# Fitting two helices to an OmpR/PhoB-type domain

How should a small helical protein cover a surface where greasy and charged side chains sit side by side? This site, on an OmpR/PhoB-type domain-containing protein from a Rickettsiales bacterium, mixes phenylalanines and valines with lysines, arginines and asparagines. A binder has to bury nonpolar surface without stranding polar groups.

Target: MSKLYTISIIANKSINFIDLQNIVSNKLKKKINLFQSIEQVKIKEKHLNIFIVDLSNNIVEKELKNLSKSFIEKSFFFVLCEKKKKLSIEKNFVFIEVPFKIDYLLSRIEVCIKNFTSFSLPKIGNYLYSHVESSLTIRTKKVFIDLTDMENNFLNFLLKQNKPVEKKVILKEVWGHQKVLETHTLESLVYRLRNKMEKDPKNPSILISVGNKYCISS

Starting 65-residue minibinder: MTEEEKEEREKLEDELRQLGFEMTFKDDELEEAKAKGNGKKAKKLEKIIEELFEEAKEVWRKLQQ

Co-folded model of the target and the binder:
């Protein structure tokens, strides 16, 4: 599955929806288009096409009823309305009751995006690891661990190895050509990282020492 | 890439997309069940979502081959 997605807001241009457009764009770091009708949007075939639809507009409600099956199958709709309605878009939508908290809508959109992207992330223990986001997460729980740049580089390096790696090699590859390192630089990083990610840091099951080497337990 | 291989990849991509939609729909039902205090329904939904996620991972693995 491609990581590519689009988000379109379908609503009358008003200050409220222009503000929503800006908030969503800023949070997701993605340009979000505001259209007054669904027919203005061209579906991207290899993308997850997400729509935020203001259903208070009767024209848009008619458009939803007339969408082709092919369009619906490639789209997911967040339907903003005061009362739930039966819609022809079947399972490809959720209702967001108006009025709504913006944080709630954002969280629902983020869940949708994660459901399309997280299955491709490598696992480290029970965590899903994102090198791009420098994070460890658990899908079924709201566990989010931020990694420093060095922690991220270290985990990414070890994850690519098929065997335990000597301390010297790790220092060279992760810290590079910086020759003057404080005593126990790597051990201090491993200590802090175990405290973040191990159930019991004193008995690690994920980030394992093997002699003078480290590895990620698979 | 043969036309048959291209068609199979498109089927897998579509299946993966539909699993993501179904998980998102079930996540919405889960949030509603939690809001109503229906712990039994919430546990059922969590299990369904986990099964969908594992199915999605398997489809994705086939796409990587």
């Amino acid at each position: 599955m491609s990581k590519l997605y689009t988000i379109s807001i379908i609503a009358n241009k008003s200050i409220n929806f222009i503000d929503l457009q800006n908030i969503v764009s800023n949070k997701l770091k993605k340009k979000i288009n505001l259209f007054q009708s669904i027919e203005q949007v061209k579906i991207k075939e290899k993308h997850l096409n997400i729509f935020i639809v203001d259903l208070s507009n009767n024209i848009v409600e008619k458009e939803l009823k007339n969408l082709s099956k092919s369009f619906i199958e490639k789209s997911f709709f967040f339907v903003l309305c005061e009362k739930k309605k039966k819609l022809s878009i079947e399972k490809n939508f959720v209702f967001i009751e108006v009025p709504f908290k913006i944080d709630y809508l954002l969280s629902r959109i983020e869940v949708c995006i994660k459901n399309f992207t997280s299955f491709s992330l490598p696992k480290i223990g029970n965590y899903l690891y994102s090198h791009v986001e420098s994070s460890l997460t658990i899908r079924t729980k709201k566990v989010f661990i931020d990694l420093t740049d060095m922690e991220n580089n270290f985990l990414n390096f070890l994850l690519k190895q098929n065997k335990p790696v000597e301390k010297k090699v790790i220092l060279k590859e992760v810290w590079g050509h910086q020759k003057v390192l404080e005593t126990h630089t790597l051990e201090s990083l491993v200590y802090r990282l175990r405290n973040k990610m191990e159930k019991d840091p004193k008995n690690p099951s994920i980030l394992i020492s093997v002699g003078n080497k480290y590895c990620i337990s698979s | 890439m043969t036309e048959e291989e291209k068609e199979e990849r498109e089927k897998l991509e579509d299946e993966l997309r539909q699993l993501g939609f179904e998980m998102t729909f079930k996540d919405d039902e889960l949030e509603e069940a939690k809001a109503k205090g229906n712990g039994k329904k919430a546990k059922k939904l969590e299990k369904i979502i986990e099964e969908l996620f594992e199915e999605a991972k398997e489809v994705w693995r086939k796409l990587q081959q």

All structures and binding effects described here came from computation, not experiment.

## Step 1: D28F

D28F, in the binder's first helix, made a far better predicted binder and became the working design. The aspartate had lain against the target's V94 and R108, forming a salt bridge with the arginine. Phenylalanine gave up that bridge, kept both neighbours and reached V111, while binder F25 gained contact with target F76, N92 and V94. This pocket apparently rewarded nonpolar burial more than charge pairing.

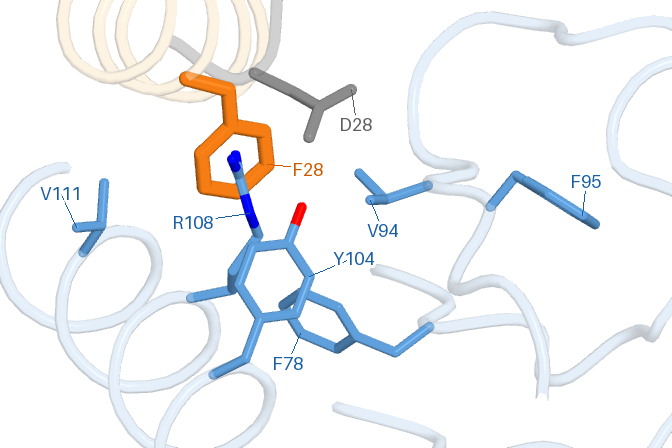
D28F near target V94, R108 and V111, with the old side chain gray, the new one orange and target residues blue. Only one of the repeated predictions is pictured each time, with dashes for its possible hydrogen bonds; only those that persist from model to model count as bonds in the text.

## Step 2: T24H and F28W

Together, T24H and F28W were expected to reduce affinity sharply. Binder T24 had rested on target F76 and C112 and hydrogen-bonded to N115, close to F28's pocket. With both enlarged, no reliable bound arrangement emerged. Crowding is plausible, though neither substitution could be blamed individually.

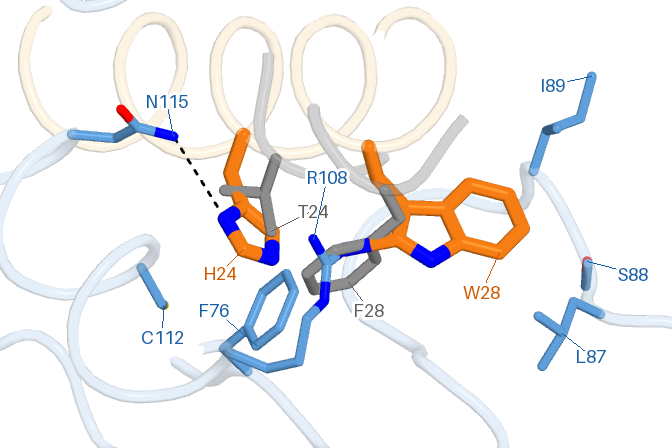
T24H and F28W with target F76, R108, C112 and N115.

## Step 3: F25Y and I49F

The F25Y and I49F pair was inferior by the score. Tyrosine 25 hydrogen-bonded to the target backbone at K91 and F93 but lost phenylalanine's packing against N92 and F93. On the second helix, F49 extended beyond target T140 to N115 and R139, while binder F53 lost R139. The new contacts may simply have displaced useful ones.

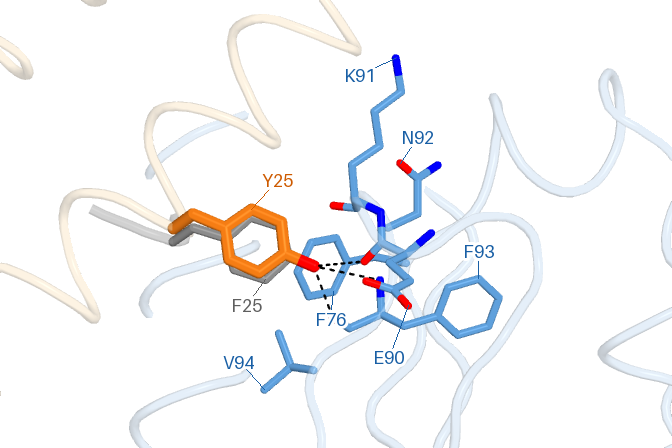
F25Y beside target F76, K91, N92, F93 and V94.

## Step 4: E32D

E32D left predicted affinity about unchanged and was not kept. Glutamate had only grazed target R108. The shorter aspartate formed a salt bridge with it, but binder E31 lost its own, so one acid seemingly just replaced another.

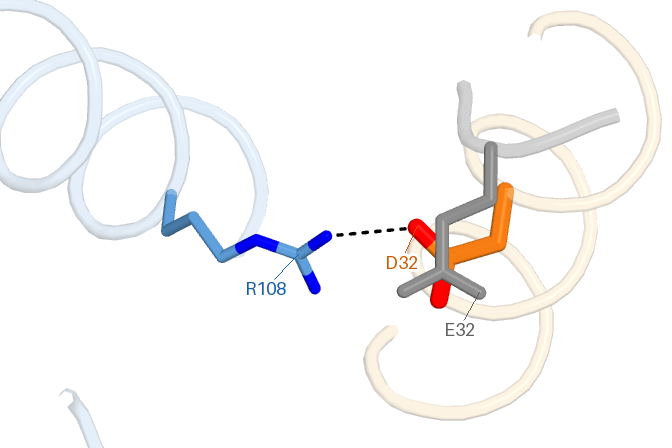
E32D and target R108.

## Step 5: E46Y and F53W

Combining E46Y with F53W gave a poorer predicted binder. Both second-helix positions kept their target partners: T140 for residue 46, and S118, F119, L128 and R139 for residue 53. Binder A56, however, lost target F119. The larger rings found nothing new and may have nudged the helix away.

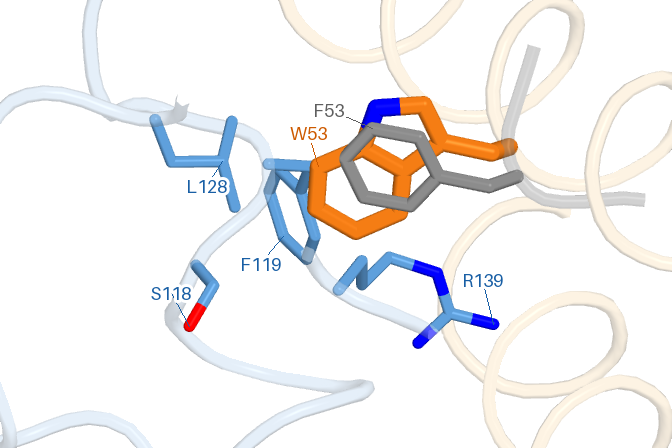
F53W among target S118, F119, L128 and R139.

## Step 6: D27V and E54H

D27V with E54H was expected to hurt badly. Binder D27 had formed salt bridges with target K114 and R139 and a hydrogen bond with N115; valine retained only the packing on V111. Histidine 54 lost glutamate's bridge to target K123, and binder F53 and K57 slipped off target L128 and F119, respectively. Removing two acids from a positively charged surface probably contributed.

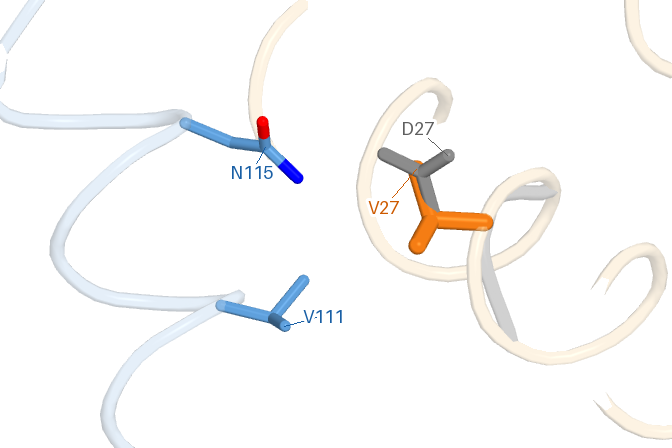
D27V near target V111 and N115, with the old binder laid onto the new pose.

## Step 7: D27P and L30G

The design carrying D27P and L30G was far inferior by the score. No dependable complex was predicted. Proline removed the carboxylate that engaged target K114, N115 and R139, whereas binder L30 had merely brushed target T140. Proline and glycine both tend to destabilize helices, so the damage may also have involved the fold.

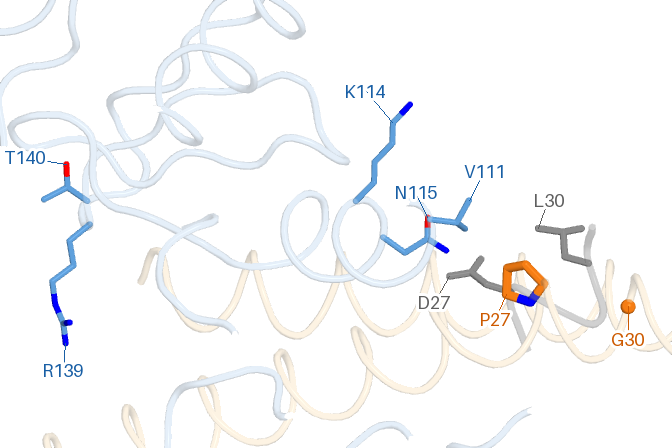
D27P and L30G with target V111, K114, N115, R139 and T140.

## Step 8: E13Y and F25Q

A large drop in affinity was predicted for E13Y plus F25Q. Tyrosine 13 found no steady replacement for glutamate's salt bridge to target K46. Glutamine 25 hydrogen-bonded to the backbone of target F93 but abandoned the ring's broad packing across F76 and K91 through V94. As in step 3, backbone hydrogen bonding did not appear to make up for lost packing, although both tests included another substitution.

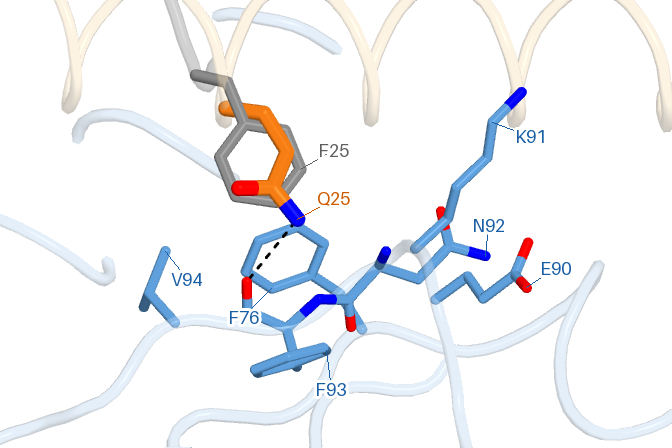
F25Q beside target F76 and K91 through V94.

## Step 9: L16V

L16V was expected neither to help nor to hurt, and leucine stayed. The smaller valine still touched target F119, and binder E13 picked up packing against target K46. Either aliphatic side chain seemed adequate here.

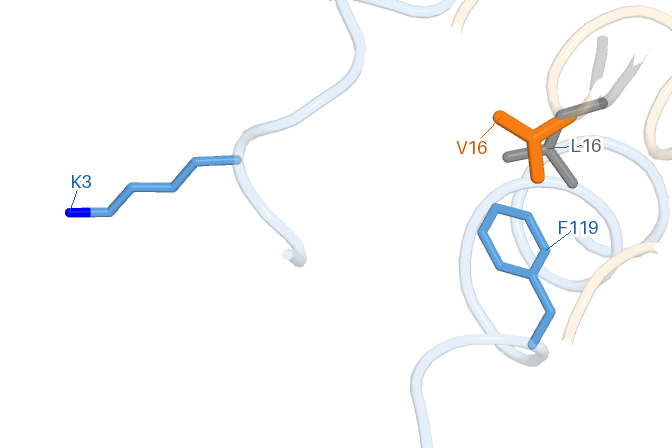
L16V with target K3 and F119.

## Step 10: M23Q and E46L

Introducing M23Q and E46L produced a much poorer predicted binder. Glutamine 23 kept methionine's contact with target N115, reached F119 and hydrogen-bonded to R139, while leucine 46 lost target T140. Binder L19 replaced L16 on target F119, and binder W60 reached target P122 and K123. Meanwhile, binder F53 came away from target S118 and F119, a loss that may have outweighed the gains.

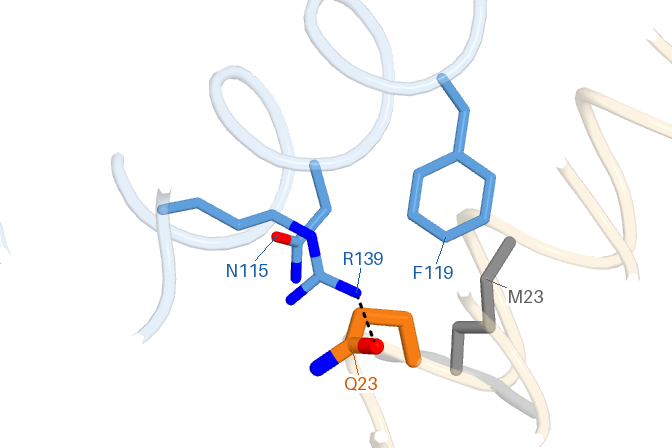
M23Q near target N115, F119 and R139.

## Step 11: E32Q

E32Q was expected to reduce affinity. Glutamine lost the faint contact with target R108, the bridge from binder E13 to target K46 disappeared, and binder F25 left target V94. Since aspartate had been tolerated, negative charge at position 32 probably mattered more than length.

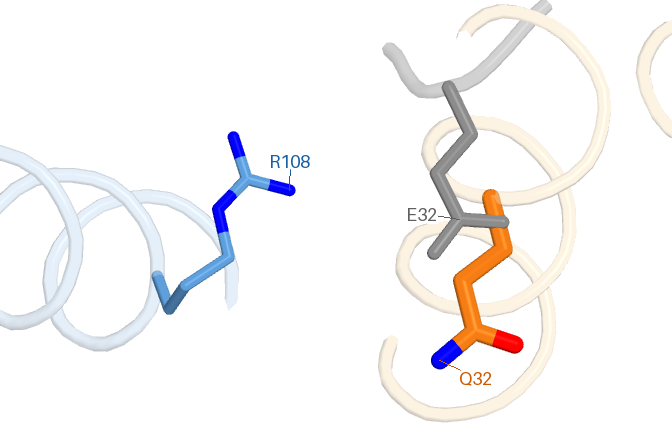
E32Q and target R108.

## Step 12: M23G

With M23G, the design was roughly level by the score, and the substitution was dropped. Methionine had packed against target N115; glycine only skimmed N115 and F119. Binder T24 exchanged its hydrogen bond to N115 for packing, and binder L19 and E32 took over from L16 and E31 at target F119 and R108, respectively. The methionine side chain looked dispensable.

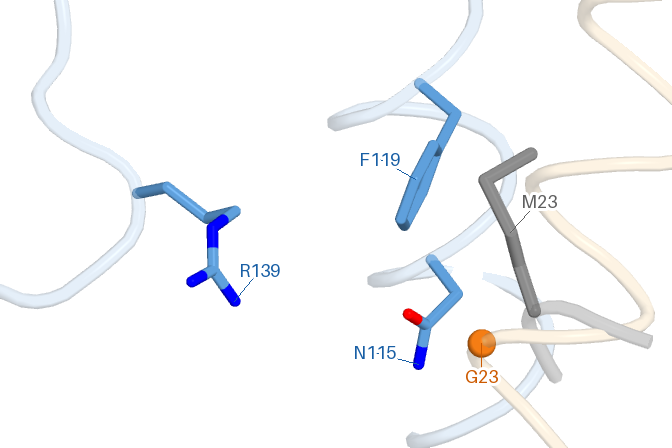
M23G near target N115, F119 and R139.

## Step 13: T24F and F28E

T24F and F28E together were expected to hurt severely. Phenylalanine 24 added contacts with target V94 and V111 but could not hydrogen-bond to N115. Glutamate 28 bridged to target R108, surrendering the ring's packing. Binder F21 and F25 also lost contacts, and target K46 traded its bridge with binder E13 for a like-charged neighbour, binder R9. Moving the ring one helical turn apparently could not replace F28.

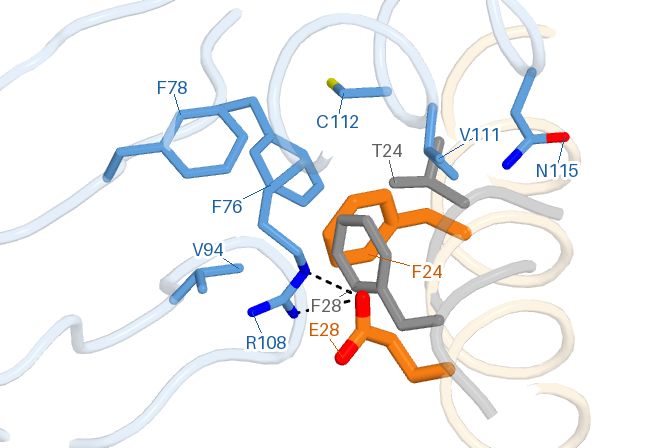
T24F and F28E among target F76, V94, R108, V111, C112 and N115.

## Step 14: E54W

E54W made no appreciable difference to predicted affinity and was set aside. Tryptophan packed against target K123 instead of forming a salt bridge, and binder K57 gained hydrogen bonds to the target backbone at F119 and L121. That bridge was evidently replaceable, which points toward D27V as the likelier problem in step 6.

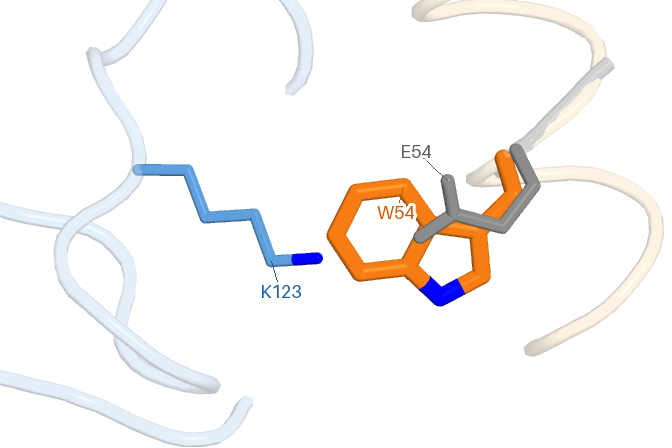
E54W and target K123.

## Step 15: F21A and E31Q

F21A with E31Q was expected to enhance affinity, and the pair entered the working design. Binder F21 had packed against target L48, S75, F76 and N92; alanine made only glancing contact with F76, N92 and F116. Glutamine 31 gave up a salt bridge to target R108, lightly touching S107, R108 and V111. The E13 bridge and T24 hydrogen bond from the binder also vanished. These losses did not explain the improvement, and neither substitution was tested alone.

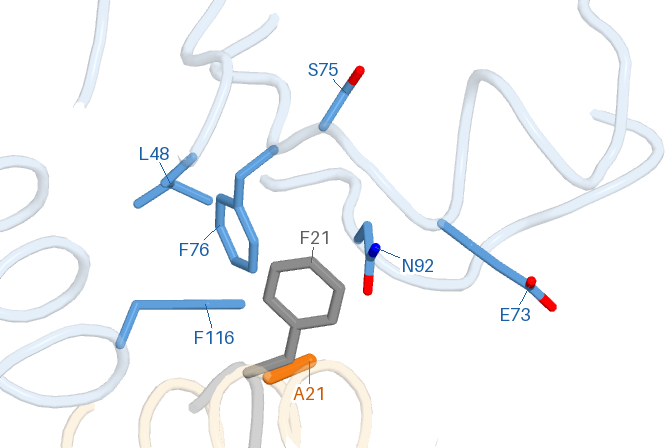
F21A near target L48, S75, F76, N92 and F116.

## Step 16: K57G

K57G yielded a comparable predicted binder and was not retained. Lysine had packed on target F119 while sitting near the like-charged K123. Glycine removed the repulsion and most of that packing, effects that may have cancelled, while binder F25 gained contact with target F93.

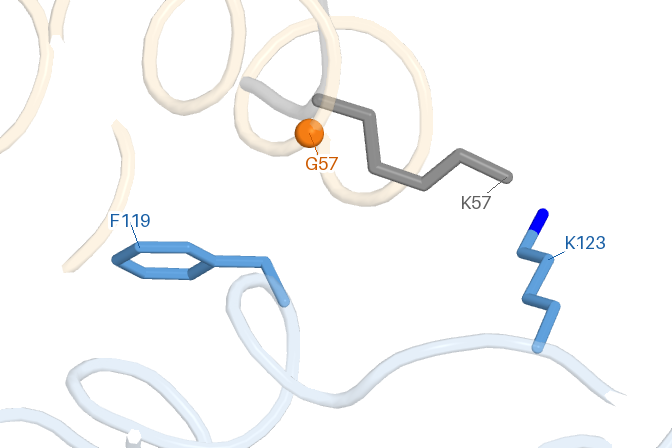
K57G with target F119 and K123.

## The resulting design

The best design came from step 15 and carried F21A, D28F and E31Q. It was far superior to the start by the score, with a confidently modelled interface.

Final sequence: MTEEEKEEREKLEDELRQLGAEMTFKDFELQEAKAKGNGKKAKKLEKIIEELFEEAKEVWRKLQQ

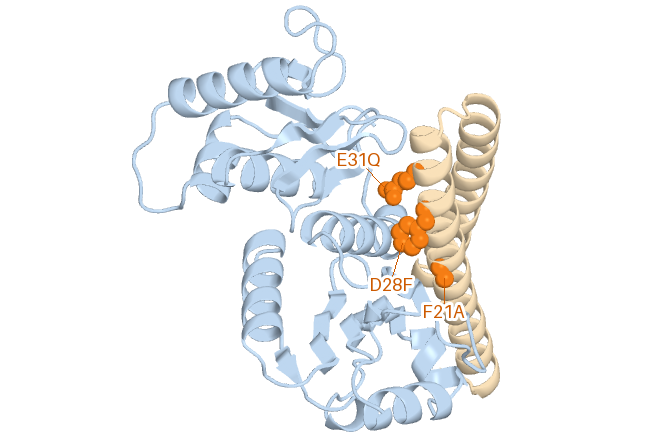
The final complex, with the target pale blue, the binder pale orange and the changed side chains as orange spheres.

## What this target wants

The predictions favored a nonpolar core on the binder's first helix. Phenylalanine at 28, against target V94, R108 and V111, had the clearest support. Beside it, F25 covered target F76, N92 and V94, and the compact T24 lay on F76 and C112. Acids suited the rim: binder D27 engaged target K114 and N115, and position 32 accepted either acid near target R108.

On the second helix, binder F53 sat among target S118, F119, L128 and R139, with binder L16, A56 and W60 also surrounding F119. Binder positions 16, 23, 54 and 57 each tolerated a substitution, and alanine sufficed at 21 alongside Q31.

The predictions disfavored an acid at 28, a neutral amide at 32 and helix breakers at 27 and 30. Larger rings at 24, 28 or 53, more polar side chains at 25 and loss of the acid at 27 also fared poorly, though only in paired substitutions. Extra hydrogen bonds or salt bridges brought no predicted benefit when the core packing suffered.